Nanobody designs against a Micromonospora VOC domain-containing protein

A tryptophan on a beta strand, with other aromatic residues and several glutamates nearby, is the most distinctive residue of this site on a VOC domain-containing protein from Micromonospora. The binder is a nanobody, and both chains are numbered sequentially, without an antibody numbering scheme. All structures and shifts in binding described here are computed, not measured.

Target: MTISNAVTWFEIGTERPDEAQRFYGDLFGWRFTEEGTGETSYRTTEGAGAGIGGAIRGTAGTGPNYAIFYVQVTDVAETCRRAEAAGGKVVVPVKTNPNGLTLAHLLDPAGNHVGVFAPPPAGA

Starting nanobody: QVQLVESGGGLVQAEGSLRLSCLVSGDAFYNSWLGWYRQAPGKQREFVARINPMANTFYADSVRGRFTISKDNSKKTLYLQMGSLQPEDTAVYYCRLSRGGDYWGQGTQVTVSS

Predicted structure:
Amino acid sequence: MTISNAVTWFEIGTERPDEAQRFYGDLFGWRFTEEGTGETSYRTTEGAGAGIGGAIRGTAGTGPNYAIFYVQVTDVAETCRRAEAAGGKVVVPVKTNPNGLTLAHLLDPAGNHVGVFAPPPAGA
Amino acid sequence: QVQLVESGGGLVQAEGSLRLSCLVSGDAFYNSWLGWYRQAPGKQREFVARINPMANTFYADSVRGRFTISKDNSKKTLYLQMGSLQPEDTAVYYCRLSRGGDYWGQGTQVTVSS
């Protein structure tokens, strides 16, 4: 594994995903594809194609807006344990998506919001 | 250098199934958008399916529910499981890797007989 602990995704969490899509689309030319179903909007983009891609996630509630990057790790639960031992805080507990991807959100000791994820297991 | 090699194409009866594979020789596999496109004779190349680094998948309406894209990071291999194949699925299928530019395989022929 040669892309361990790399930043490979970004996510913009917002209660106003239509406005965010227009803003980033107009400003940077990003094109979005809706990939969420039902209750939560999740619109992905390759960005300008030269860097990492990401998504606009509709928060569907009163949660704070955010703009974070995700670090791709091999084990999200272990990363969360290490983060708390190092003075960070888990603010979105480990979640396994239907496709087998795991993710969590952390705060570093100064309160900066970051994400971590691990791709689905081999063969999934 | 990134190289993409498709395999798994062939001749199959309508309603049959095939699984395409795309072997990627490069570490760009892990943080790139990966996808399948197809080109039927006399037609433009068209989108079939794609998967992003977060393993979110997207499908053309014409294949949704019948095709499944997936990847295996340990084998650097992208897959397309094609079910309920119909004659209109006949095409050369191309693997695509997108990161700062597009990389394409040479294609694998899928032929669905009526």

1. Y30N changes a CDR1 tyrosine in the starting design, whose pose is too uncertain to assign contacts. The predicted effect is neutral. Asn30 lies against the target's Thr2, but the starting design remains the running best.

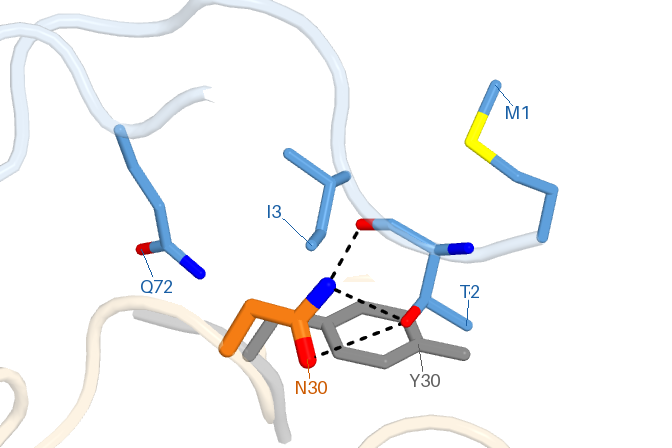
Y30N near target Met1, Thr2, Ile3 and Gln72, with the old side chain gray, the new one orange and the target's residues blue. These views use one predicted model apiece and draw its polar contacts as dashes; the text follows the consensus of the predictions, so the two can differ.

2. G100S adds a small polar side chain to CDR3, where the glycine has no reliable contacts. Predicted binding is unchanged. The model still cannot place the nanobody with confidence, and the change is dropped.

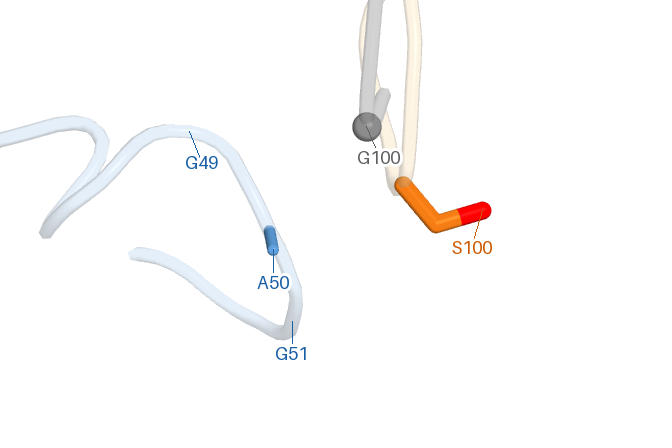
G100S near target Gly49, Ala50 and Gly51.

3. N31L swaps a CDR1 amide, also without known partners, for a hydrophobic side chain. There is no predicted gain or loss. The pose stays unresolved, and Asn31 is retained.

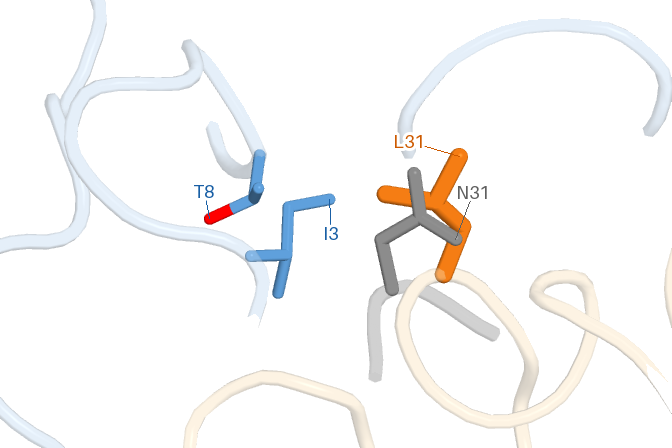
N31L near target Ile3 and Thr8.

4. T57K and F58S change neighboring CDR2 residues, neither yet reliably placed. Together they are predicted to boost binding greatly, and this design becomes the running best. A pose emerges in which Ser58 hydrogen-bonds to the target's Glu35, while Lys57 grazes Glu35 and Ala124. A positive charge and a hydroxyl may both suit the nearby carboxylate, but their contributions cannot be separated.

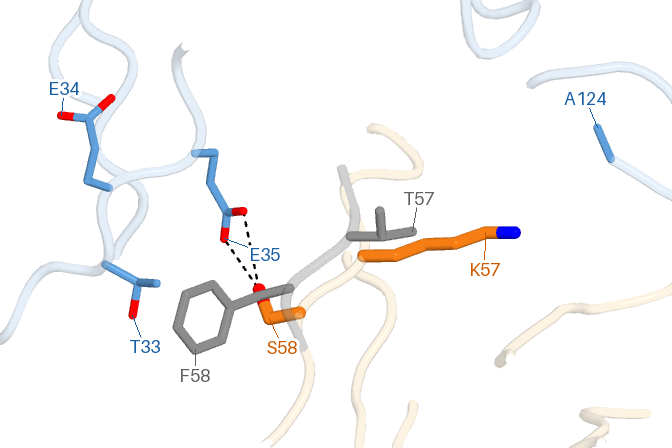
T57K and F58S near target Thr33, Glu34, Glu35 and Ala124.

5. Y30N returns alongside R50S in CDR2. Tyr30 brushes the target's Met1 and Gln72, and Arg50 hydrogen-bonds to its Thr33. The predicted effect is negative, so neither is kept. Asn30 rests on Ile3, while Ser50 has no lasting contact. Losing arginine's reach is a plausible cause, though Y30N was tested alone only before a pose emerged.

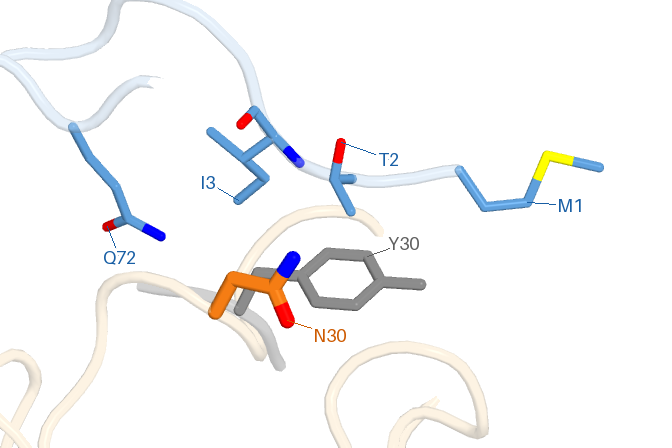
Y30N near target Met1, Thr2, Ile3 and Gln72.

6. P53S replaces a CDR2 proline lying against the target's Trp9, and G101L replaces a CDR3 glycine whose backbone hydrogen-bonds to that of target Gly49. The pair brings a large predicted loss and is discarded. No dependable pose remains. Proline restricts a backbone and glycine permits unusual turns, so either change could disturb a contacting loop.

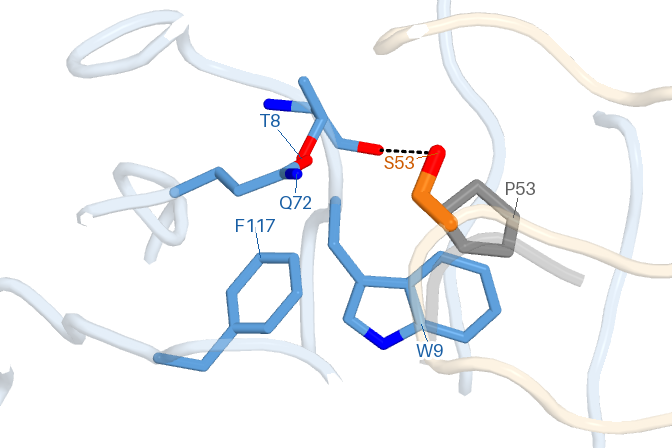
P53S near target Thr8, Trp9, Gln72 and Phe117.

7. N52S shortens a CDR2 residue touching the target's Trp9, while G100E adds an acid where CDR3 skims target Gly49, Ala50 and Gly51. Predicted binding holds level, and the running best stands. Ser52 still meets Trp9, and Glu100 just reaches Ala50. The binder's Arg50 gains a salt bridge to Glu46 and its Asn56 meets Thr44, but its Met54 loses a backbone hydrogen bond to Asn99. These shifts may offset one another.

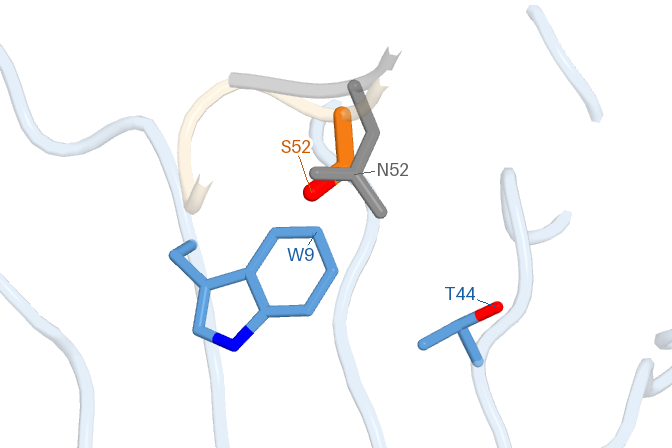
N52S near target Trp9 and Thr44.

8. W33N removes a CDR1 indole that spans the target's Trp9, Thr44, Thr45 and Glu46. This is predicted to diminish binding, and Trp33 stays. Asn33 touches only Glu46, to which it hydrogen-bonds. That bond apparently cannot replace the broad surface a ring covers.

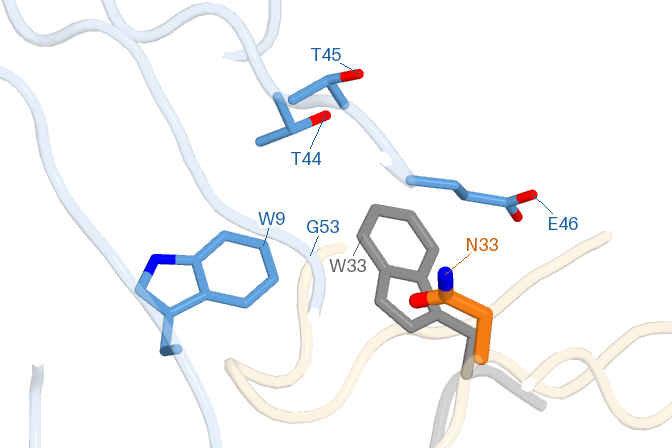
W33N near target Trp9, Thr44, Thr45 and Glu46.

9. M54F changes a CDR2 methionine that sits against the target's Trp9, Leu101 and Phe117 and makes a backbone hydrogen bond to Asn99. The result is a predicted gain and a new running best. Phe54 keeps those contacts and adds Tyr42, Tyr70 and Leu103. A rigid ring probably fills this aromatic, hydrophobic pocket more completely than a slender, flexible chain.

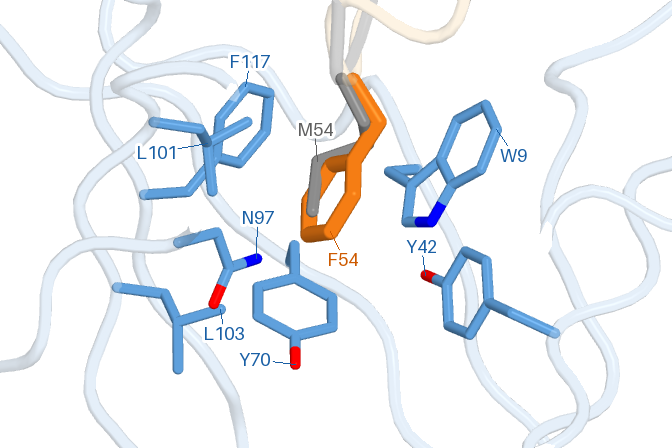
M54F among target Trp9, Tyr42, Tyr70, Leu101, Leu103 and Phe117.

10. W33F puts a smaller ring where the binder's tryptophan now touches target Trp9, Thr45 and Glu46. The predicted effect is negligible, and the change is not carried forward. Phe33 keeps the same partners, although the binder's Phe54 loses its backbone bond to Asn99. Set beside design 8, this suggests that either aromatic ring covers enough surface.

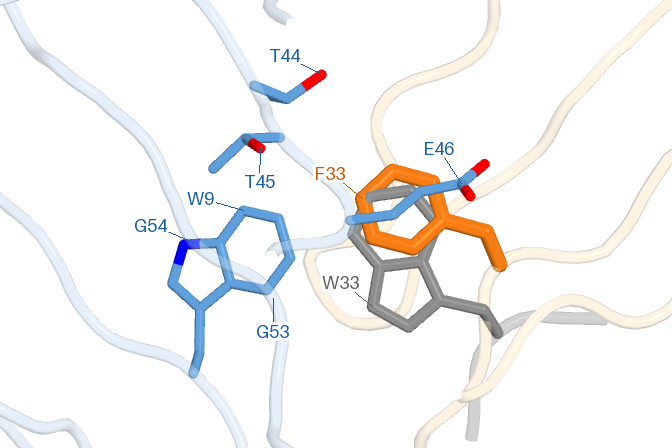
W33F near target Trp9, Thr44, Thr45 and Glu46.

11. R96Y replaces a CDR3 arginine that forms a salt bridge with the target's Glu46. A predicted loss follows, leaving Arg96 in place. Tyr96 makes only glancing contact with Glu46, and the binder's Arg50 pairs with that glutamate instead. The likely cost is the positive charge at position 96, which the substitute bridge does not make up for.

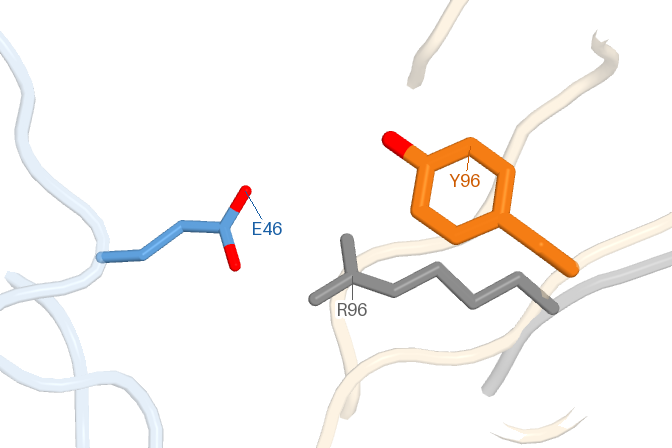
R96Y near target Glu46.

12. W33F is combined with F54M, changing the ring against target Trp9, Thr45 and Glu46 and the ring in the hydrophobic pocket. The predicted effect is negative, and both are set aside. Phe33 keeps its partners, while Met54 retains Trp9, Tyr70, Leu101 and Phe117 but gives up Tyr42, Leu103 and the bond to Asn99. Since W33F alone was neutral, poorer pocket filling is the probable cause.

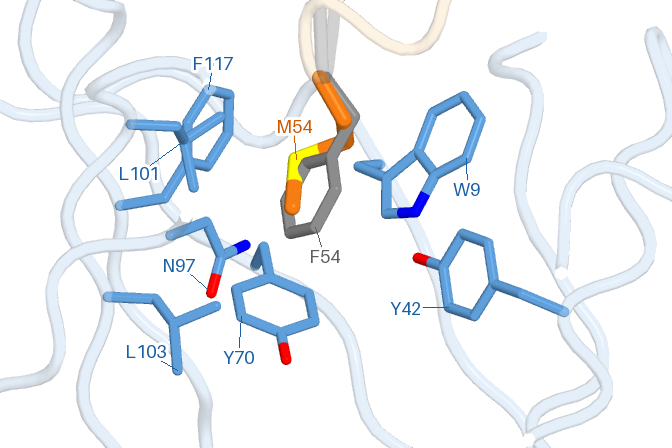
F54M among target Trp9, Tyr42, Tyr70, Leu101, Leu103 and Phe117.

13. N31S trims a CDR1 residue resting on the target's Thr8. Predicted binding stays about the same, as does the running best. Ser31 also rests on Thr8, so the contact seems not to need an amide.

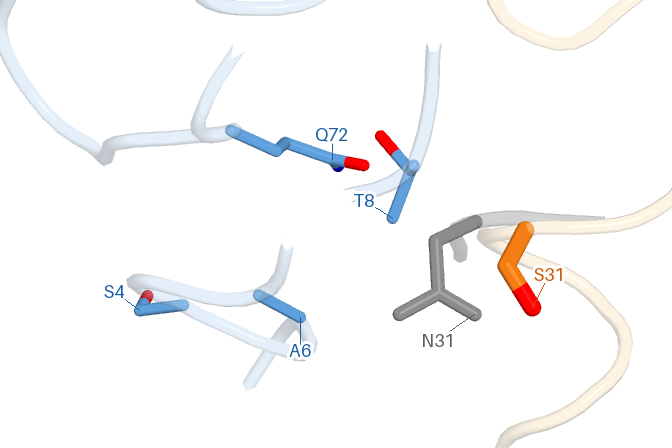
N31S near target Ser4, Ala6, Thr8 and Gln72.

14. Y30F removes the hydroxyl from a tyrosine now against the target's Ile3, and P53D replaces the proline on target Trp9 with an acid. The design is predicted to diminish binding sharply and is dropped. Its pose is no longer reliable. As in design 6, losing Pro53 may reshape CDR2 or put a polar group against the indole, but neither design isolates that change.

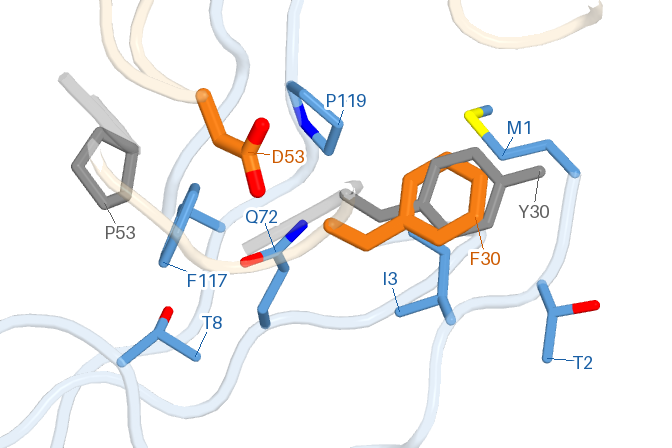
Y30F and P53D laid onto the earlier design's pose, near target Thr2, Ile3, Thr8, Phe117 and Pro119.

15. S58L exchanges the CDR2 hydroxyl bonded to the target's Glu35 for a hydrophobic branch. The predicted effect is positive, making this the running best. Leu58 settles against Thr33, while the binder's Arg50 leaves Thr33 to form a salt bridge with Glu35 and a hydrogen bond to Thr44. The benefit may come from giving Glu35 a charged partner as well as from leucine's own packing.

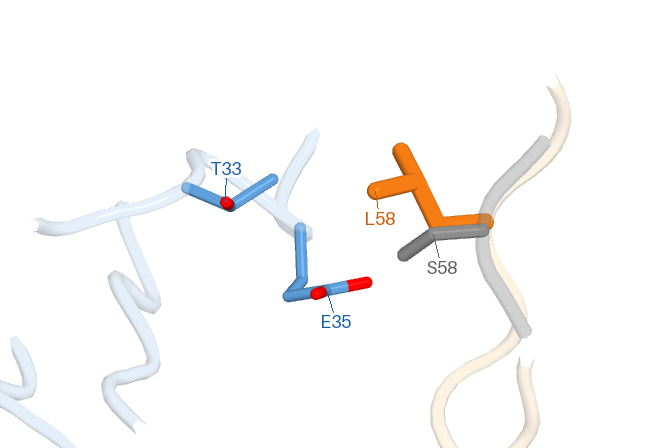
S58L near target Thr33 and Glu35.

16. A28L and N31S change two CDR1 residues, an alanine with no persistent contact and the asparagine on target Thr8. The pair is predicted to boost binding, and both are kept. Leu28 still makes no regular contact, and Ser31 stays on Thr8. Elsewhere, the binder's Arg99 hydrogen-bonds to the backbone of Ala50 and Gly51 and its framework Ser70 meets Gly123, while Arg50 lets go of Thr44 and Leu58 of Thr33. N31S alone was neutral earlier, which hints at an indirect role for Leu28, but the local contacts do not explain the gain.

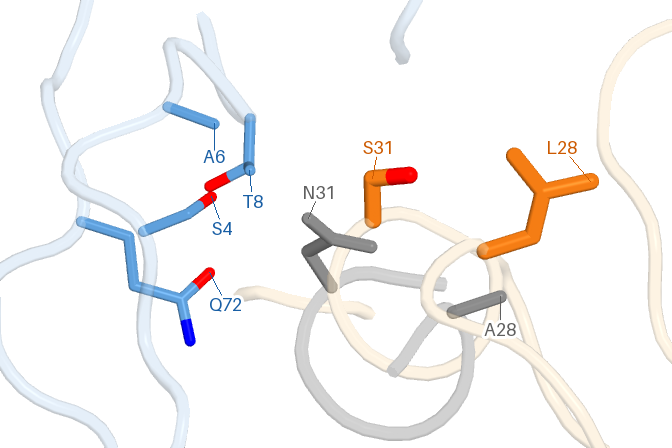
A28L and N31S, with target Ser4, Ala6, Thr8 and Gln72.

Design 16 is the best overall, with a confidently modelled interface and a large predicted gain over the start. It carries A28L, N31S, M54F, T57K and F58L.

Final nanobody: QVQLVESGGGLVQAEGSLRLSCLVSGDLFYSSWLGWYRQAPGKQREFVARINPFANKLYADSVRGRFTISKDNSKKTLYLQMGSLQPEDTAVYYCRLSRGGDYWGQGTQVTVSS

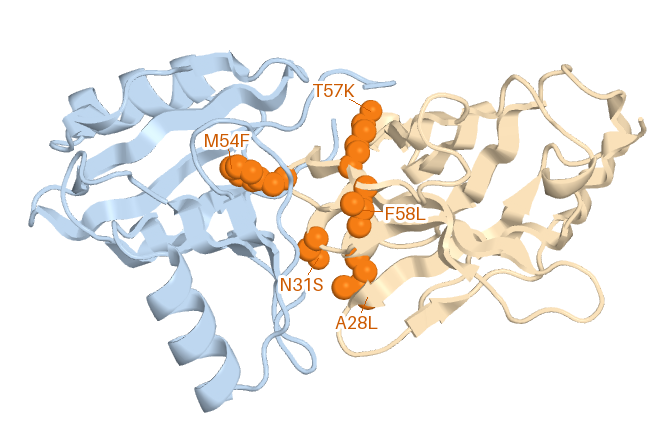
The final complex, with the target pale blue, the binder pale orange and side chains that differ from the start as orange spheres.

The predictions favor a binder that surrounds the target's Trp9. Binder position 54 prefers phenylalanine to methionine in the pocket formed with Tyr42, Tyr70, Leu101, Leu103 and Phe117. Position 33 accepts tryptophan or phenylalanine, and Pro53 is best preserved, although it was never changed alone.

Around that core, the predictions favor positive charge facing the target's glutamates: Arg96 for Glu46 and, less directly tested, Arg50 for Glu35. Leucine at 58 does better than serine, possibly by shifting Arg50, and Lys57 is supported only as part of a pair. CDR3 also bonds to the target's backbone from Gly49 to Gly51, while position 31 tolerates asparagine or serine.

The changes to avoid, by these predictions, are a small polar residue at 33, a return to methionine at 54 and loss of the charge at 96. Shortening Arg50 and replacing Pro53 or Gly101 also look risky, on the weaker evidence of paired changes.